The surface this binder covers on its target, a bacterial DUF503 domain-containing protein, is mostly helical and highly charged, with arginines lying among acidic side chains and a stretch of strand along one edge.

The target's sequence is: MVVGIARYELVLHAPQNLKEKRGIVRKILGRCRERFPISAAEVGCHDLWQRASIGVAVVVADEAEADSVFARIEEEIDRIGLAEVCDRETEFVHL

The binder, an antibody Fv, starts as: VH: QVQLVQSGAEVKKPGASVKVSCKGSGYSLANSYIHWVRQAPGQRLEWIGEIDTNDLETKYNQKFKGRVTLTVDISASTAYMELSSLRSEDTAVYYCAREAYREPEEIWGQGTLVTVSS VL: DVVMTQSPLSLPVTPGEPASISCRSSQSPRYKNGRNPVNWYLQKPGQSPQLLIYGIPFRYSGVPDRFSGSGSGTDFTLKISRVEAEDVGVYYCMQSRRGSRTFGQGTKVEIK

Structure prediction before any mutation:
């Protein structure tokens, strides 16, 4: 059993204040939770308008399956068109 | 097994419209993107557009200049592509393809030949 | 728009030998995370396209391990380590940036 863990650094498109930023992040997290079998949350850059850090965790059989889910999530974020993934860190916990 | 079954071949005159259907045999089209792709004789595959089956958002290839409309009826497990103002260069096999959200699953229909001739 | 250019357009092969197909995009993927939204498809004679490789380098379920995809910058490659007679058909690369899909011209693979 593998727990896949990813942290994404996002650059957000043109929010005018923190309220708009939080709306964008909420949409991204909501879409990802709805469409993928993951746990997700905002984990950093809370006070920045144009940045957000989000964390994702998935339970899968192996690392390849986790990476496939992460690739699909990243494509979904791109399809939303409100943010760009500018950095990614991943870790796998084997049990 | 899961299949996409498309409507039969069509012969149309220039200026007419065609509506091609794409039915999920034995399963729902929900939680997916439905793509439409065409292939003229001897030519490459050409993407027409996609529809998101959950929020009904559409994206279109600009080449079709607003001539195309994509819809889906989830309760009937059927997606539709309507192409208007047909031209002879629209003669092609038209495919639907279902791209699932979660799984890297992509299933293609058998294709529908649309012939546009005078 | 991203233009996908395949080479070669025709590839005669001998069963048991390796084969390689190139695909070049007119511009780099937008993702800074190093991922490439590029797929490979096979269209066997008289059939609809079928997915082989998605989001490089992932192999679609049920696709034999003799198929592999790789890519760097704007250059992408499909390799068949040992061609079999059932591998004949037209191979397409496709990019899917922001959900918008663009296909290459196709590479016809046929037995010599």
């Amino acid at each position: 059993m593998v727990v896949g863990i990813a942290r994404y650094e996002l650059v957000l498109h043109a929010p005018q204040n923190l309220k708009e930023k939080r709306g964008i992040v909420r949409k991204i997290l909501g879409r990802c939770r709805e469409r993928f079998p993951i746990s997700a949350a905002e984990v950093g850059c809370h006070d920045l308008w144009q940045r957000a850090s989000i964390g994702v965790a998935v339970v899968v059989a192996d690392e390849a399956e986790a990476d496939s889910v992460f690739a699909r999530i990243e494509e979904e974020i791109d399809r939303i068109g409100l943010a760009e993934v500018c950095d990614r860190e991943t870790e796998f916990v084997h049990l | 097994q899961v299949q996409l079954v498309q409507s039969g071949a069509e012969v149309k005159k220039p200026g007419a419209s065609v509506k091609v259907s794409c039915k999920g045999s034995g399963y729902s089209l929900a939680n997916s993107y439905i793509h439409w792709v065409r292939q003229a004789p001897g030519q490459r595959l050409e993407w027409i557009g996609e529809i998101d089956t959950n929020d009904l958002e559409t994206k279109y290839n600009q080449k079709f200049k607003g001539r195309v409309t994509l819809t889906v009826d989830i309760s009937a497990s059927t997606a539709y592509m309507e192409l208007s103002s047909l031209r002879s260069e629209d003669t092609a096999v038209y495919y639907c393809a279902r791209e699932a959200y979660r799984e890297p699953e992509e299933i293609w229909g058998q294709g529908t030949l649309v012939t546009v001739s005078s | 728009d991203v233009v996908m250019t395949q080479s070669p357009l025709s590839l005669p092969v001998t069963p048991g030998e390796p084969a390689s197909i190139s695909c070049r995009s007119s511009q780099s993927p937008r993702y800074k995370n190093g991922r490439n939204p590029v797929n490979w498809y096979l269209q066997k004679p008289g059939q609809s396209p079928q997915l082989l490789i998605y989001g490089i380098p992932f192999r679609y379920s049920g696709v034999p391990d003799r198929f592999s995809g790789s890519g760097s910058g704007t250059d992408f490659t499909l390799k068949i380590s040992r061609v079999e007679a059932e591998d004949v058909g037209v191979y397409y690369c496709m990019q899917s940036r922001r959900g918008s899909r663009t296909f290459g011209q196709g590479t016809k693979v046929e037995i010599k």

Every structure and outcome here is a computational prediction, and none has been measured. Numbering runs sequentially along each chain, not by an antibody scheme. Binder residues are marked heavy-chain or light-chain, and the rest are the target's. Each trial starts from the incumbent, the best design so far.

What happens when heavy-chain E103->Q removes a charge from CDR-H3? The design scores below the incumbent. Both side chains only graze target R72, so local contacts explain little, though elsewhere light-chain R35 loses its salt bridges to target D67 and E74.

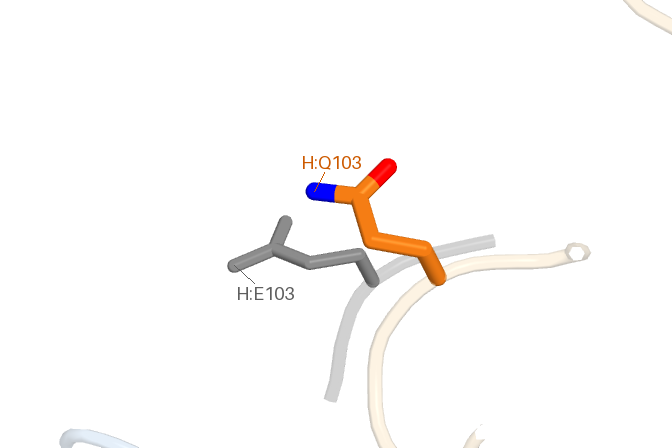
Heavy-chain E103->Q, with the old side chain gray and the new one orange; target residues, blue when drawn, are too distant to appear. Dashes in these pictures mark polar contacts in a single prediction; the text counts only contacts that most of the models share.

How does light-chain G99->I, in CDR-L3, fare? It scores below the incumbent. Glycine brushes target R79, whereas isoleucine finds no lasting contact, and light-chain R35 loses its hold on target A71 and E74. A branched side chain may disturb a loop shape that glycine permits.

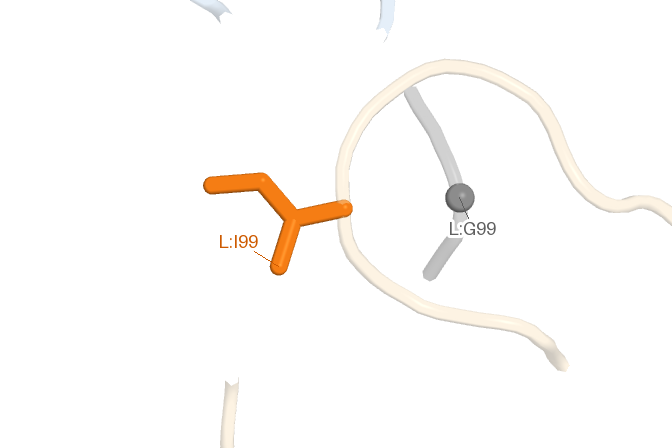
Light-chain G99->I, with the old binder laid onto the new pose and no target residue near enough to draw.

Suppose heavy-chain Y33->N puts a small amide in CDR-H1: what follows? The result scores far below the incumbent. Tyrosine hydrogen-bonds to target R35 and E76 and rests against R79. Asparagine keeps only the bond to target R35, probably because it lacks the reach and the flat face to serve the others.

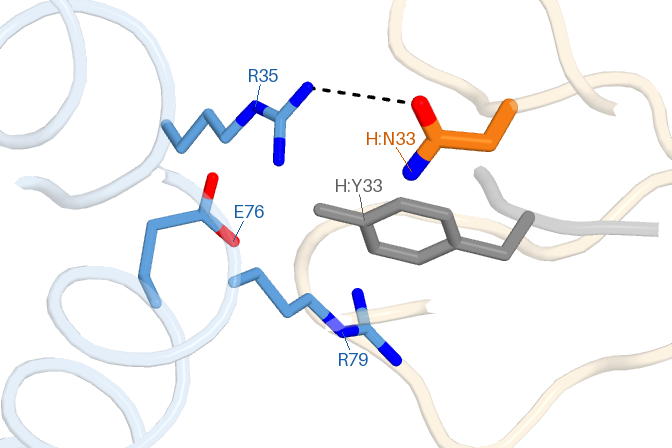
Heavy-chain Y33->N, with target R35, E76 and R79.

What about reversing a charge in CDR-L3, with light-chain R97->D? This scores above the incumbent and is carried forward. The arginine only skims target D78, and the aspartate has no steady partner, so the benefit seems indirect. In CDR-L1, light-chain R30 gains a salt bridge to D78, while light-chain Y31 now lies against the target strand at V85 and C86.

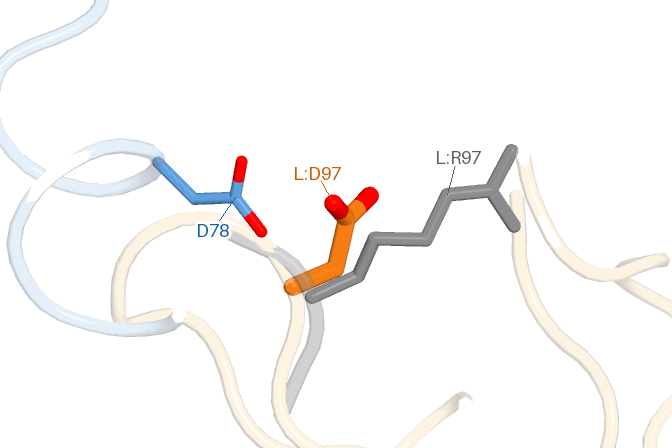
Light-chain R97->D, with target D78.

What does heavy-chain Y101->F do by removing a hydroxyl from CDR-H3? It scores above the incumbent and takes its place. The ring still lies against target R35, though the hydrogen bond to it is gone. The loop also changes its grip on target R72: the backbone bonds from heavy-chain residues 100 and 101 and the salt bridge from heavy-chain E99 give way to a backbone bond from heavy-chain R102 and contact with heavy-chain P104. Light-chain S96 gains a hydrogen bond to target E75. This resettling may be worth more than the hydroxyl.

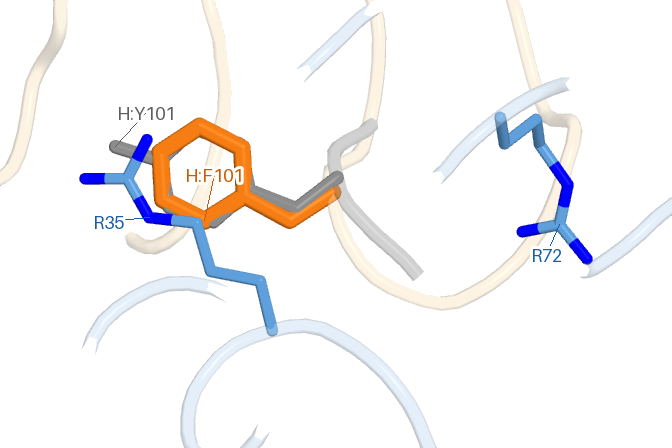
Heavy-chain Y101->F, with target R35 and R72.

And if heavy-chain D55->N neutralizes an acid in CDR-H2? The design scores about level with the incumbent, which stays. A salt bridge to target R31 fades to glancing contact with target R31 and R35. The bridge apparently contributes little, as is common when water competes for both charges.

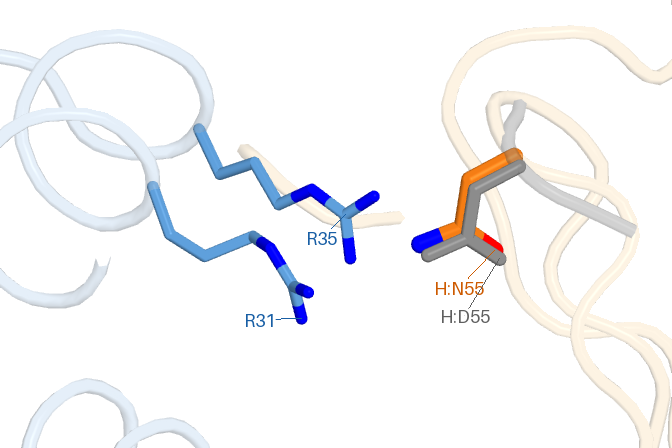
Heavy-chain D55->N, with target R31 and R35.

Where does a framework swap, light-chain Y54->L, land? It scores below the incumbent. Tyrosine hydrogen-bonds to target S68, while the shorter, nonpolar leucine makes no stable contact. Heavy-chain R102 and P104 also lose their contacts with target R72, suggesting that this tyrosine helps support CDR-H3.

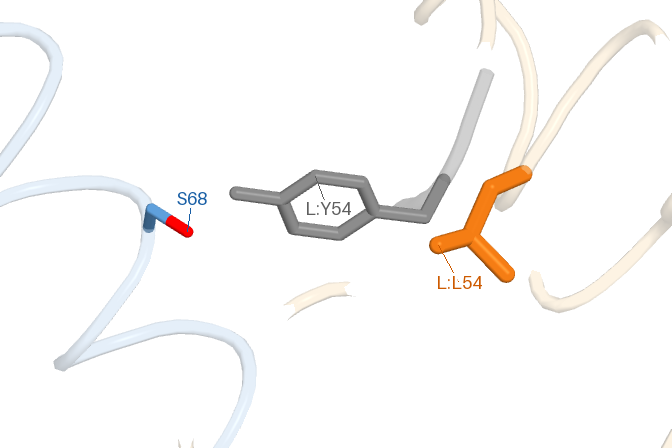
Light-chain Y54->L, with target S68.

What comes of turning a base into an acid in CDR-L1, with light-chain R35->E? This trial scores below the incumbent. The arginine sits near a like charge, target R88, but it forms salt bridges with D67 and E74 and touches A71. Glutamate keeps none of this, presumably because the target's acids repel it.

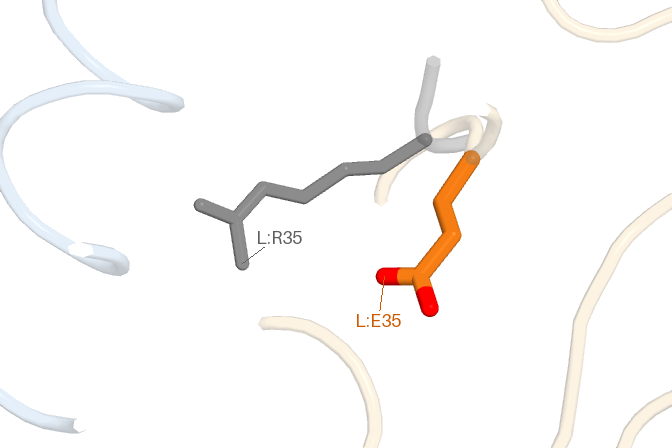
Light-chain R35->E, with the old binder laid onto the new pose and no target residue within drawing range.

How does CDR-H3 take heavy-chain P104->L? The swap scores below the incumbent. Proline nestles against target R72, whereas leucine just brushes S68. The loop returns partly to its earlier hold on R72, through heavy-chain E99 and A100, so proline's rigidity may be what maintains the newer arrangement.

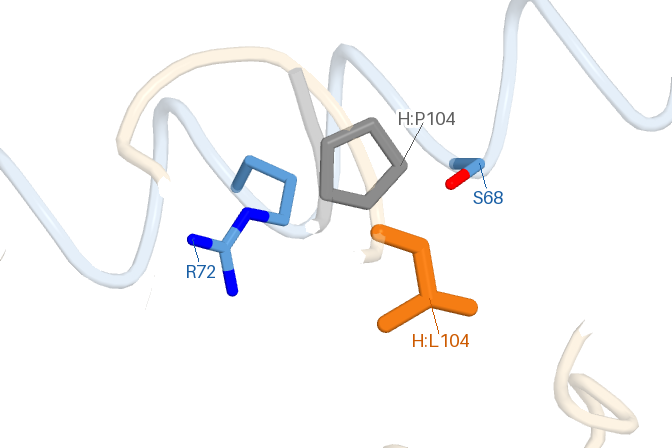
Heavy-chain P104->L, with target S68 and R72.

What if heavy-chain F101->L and light-chain F58->L are made together? The pair scores far below the incumbent. The CDR-H3 leucine still meets target R35, and adds contact with E76 and a backbone bond to R72. The CDR-L2 leucine loses the ring's contact with target D67 and S68. That makes the light-chain swap the likelier cause, but neither is tested alone.

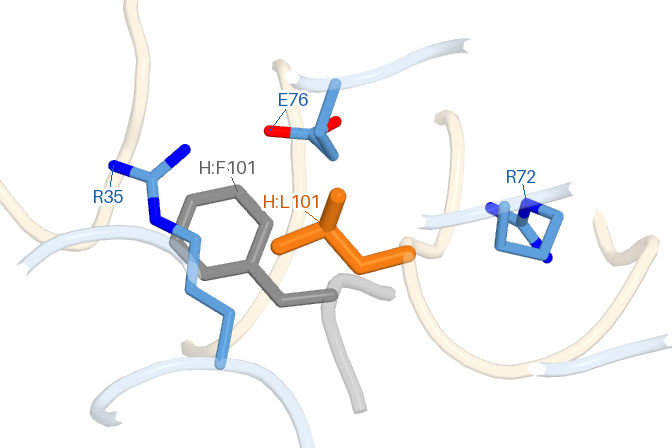
Heavy-chain F101->L, with target R35, R72 and E76.

How does a larger ring, heavy-chain Y33->W, compare? It scores far below the incumbent. Tryptophan leans on target E76 and R79 but gives up tyrosine's hydrogen bonds to target R35 and E76. Taken with the asparagine result, this suggests that the site needs both a ring and a well-placed hydroxyl.

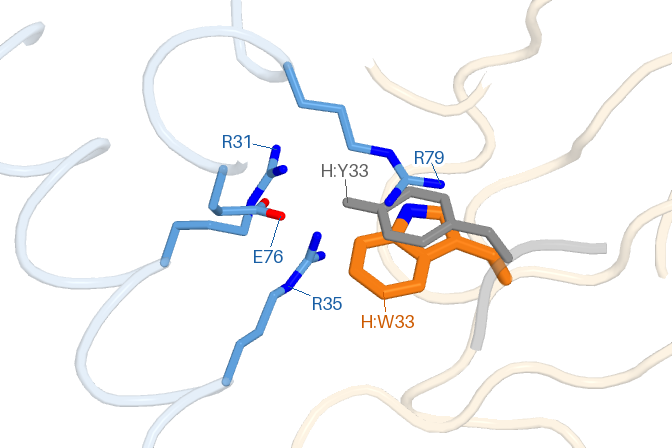
Heavy-chain Y33->W, with target R31, R35, E76 and R79.

What is the effect of light-chain P37->Y in CDR-L1 together with light-chain Y60->F in CDR-L2? The design scores about even with the incumbent, and neither swap is kept. Proline touches target E75, while the new tyrosine spreads across A71, E74 and E75 and hydrogen-bonds to E74. Light-chain position 60 has no regular target contact in either form. Added contacts, then, need not add up to a better design.

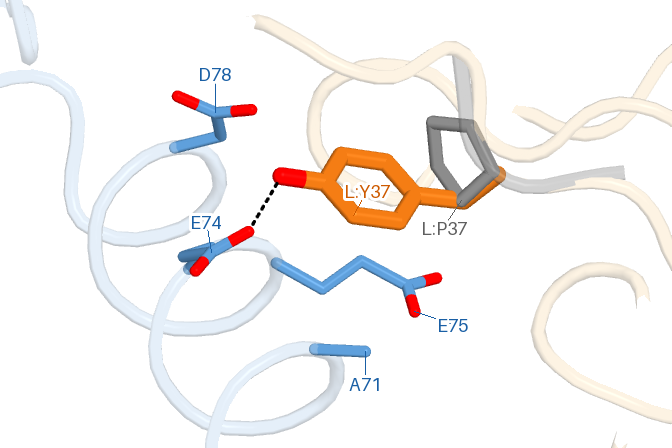
Light-chain P37->Y, with target A71, E74, E75 and D78.

What of a flexible side chain there, light-chain P37->M? This scores far below the incumbent. Methionine still reaches target E75, but the binder shifts on the target, and CDR-H3 loses contacts with target P37 and R72. Perhaps proline holds CDR-L1 in a shape that methionine cannot.

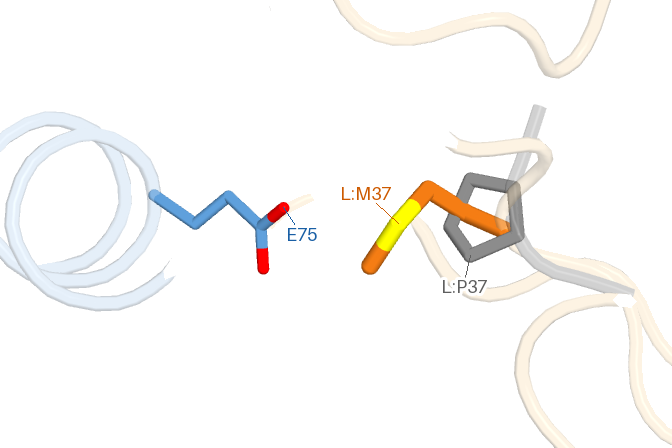
Light-chain P37->M, with target E75 and the old binder laid onto the new pose.

And a small one, light-chain P37->A? It too scores far below the incumbent. Alanine hardly reaches target E75, and the binder again moves, breaking the salt bridges from heavy-chain D52 and D55 to target R35 and R31. Since a long and a short side chain both fare badly, size alone seems not to be the issue.

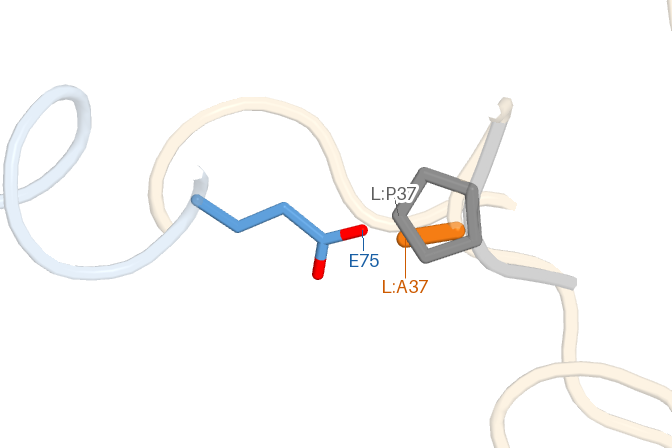
Light-chain P37->A, with target E75 and the old binder laid onto the new pose.

How do light-chain P37->F and, in CDR-L2, light-chain P57->S do as a pair? They score above the incumbent, and both are carried forward. Phenylalanine extends proline's contact with target E75 to E74 and D78, plausibly lying along the carbon portions of those side chains. Nearby, light-chain Y31 gains contact with target V11 and E84, and light-chain N33 hydrogen-bonds to D87, although light-chain R30 loses its bridge to D78. A broad ring may compensate for proline's lost rigidity, which would also fit the tyrosine result. Light-chain position 57 makes no steady contact before or after, but it could act indirectly, so the credit belongs to the pair.

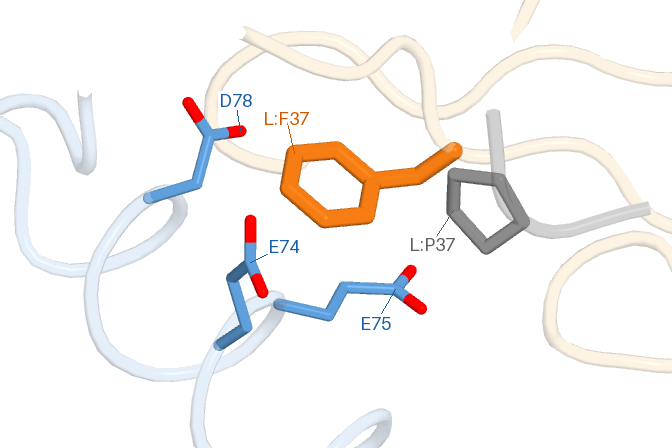
Light-chain P37->F, with target E74, E75 and D78.

What happens when heavy-chain R102->N shortens and neutralizes a CDR-H3 side chain? It scores on a par with the incumbent and is not kept. Contact with target P37 disappears, but the backbone hydrogen bond to R72 survives. The backbone may be the more useful part of this residue.

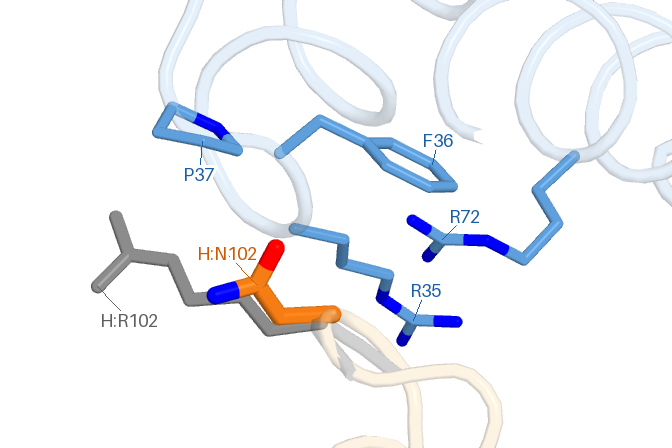
Heavy-chain R102->N, with target R35, F36, P37 and R72.

How does heavy-chain D55->N fare on the present incumbent? Once more it scores about level, and the aspartate stays. The salt bridge to target R31 again dwindles to faint contact with target R31 and R35, strengthening the inference that it is dispensable.

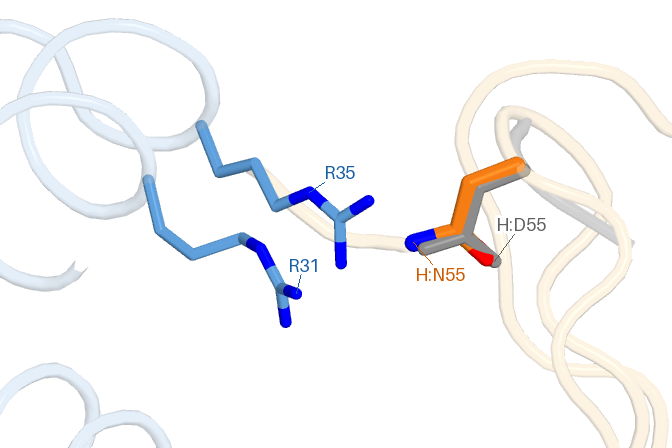
Heavy-chain D55->N on the present incumbent, with target R31 and R35.

The best design overall carries heavy-chain Y101->F and light-chain P37->F, P57->S and R97->D. It scores far above the starting design, and its interface is predicted with confidence.

Its sequence is: VH: QVQLVQSGAEVKKPGASVKVSCKGSGYSLANSYIHWVRQAPGQRLEWIGEIDTNDLETKYNQKFKGRVTLTVDISASTAYMELSSLRSEDTAVYYCAREAFREPEEIWGQGTLVTVSS VL: DVVMTQSPLSLPVTPGEPASISCRSSQSPRYKNGRNFVNWYLQKPGQSPQLLIYGISFRYSGVPDRFSGSGSGTDFTLKISRVEAEDVGVYYCMQSDRGSRTFGQGTKVEIK

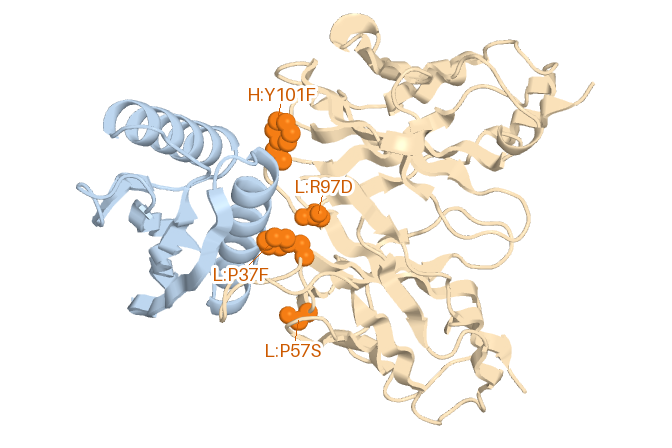
The whole final complex, with the target pale blue, the binder pale orange and the side chains that differ from the start as orange spheres.

What, then, does this target want from a binder? Around its helical arginines, the predictions favor rings: tyrosine at heavy-chain 33 to bond with target R35 and E76 while lying against R79, phenylalanine at heavy-chain 101 against target R35, and proline at heavy-chain 104 against R72. Heavy-chain E50, D52 and E99 supply salt bridges in this region, though no trial tests them. The side chains of heavy-chain D55 and R102 appear to matter less.

On the light chain, the predictions favor arginine at light-chain 35 facing target E74, tyrosine at light-chain 54 bonding to S68, and aspartate over arginine at light-chain 97. On the evidence of paired swaps, they also favor phenylalanine at light-chain 58, and phenylalanine at light-chain 37 with serine at 57, both rings lying along the target's acid-rich helix.

They disfavor asparagine or tryptophan at heavy-chain 33, alanine or methionine at light-chain 37, glutamate at light-chain 35, and trading the contacting rings for leucine. They also argue for keeping heavy-chain E103 and light-chain G99, since even residues that scarcely meet the target can influence predicted binding.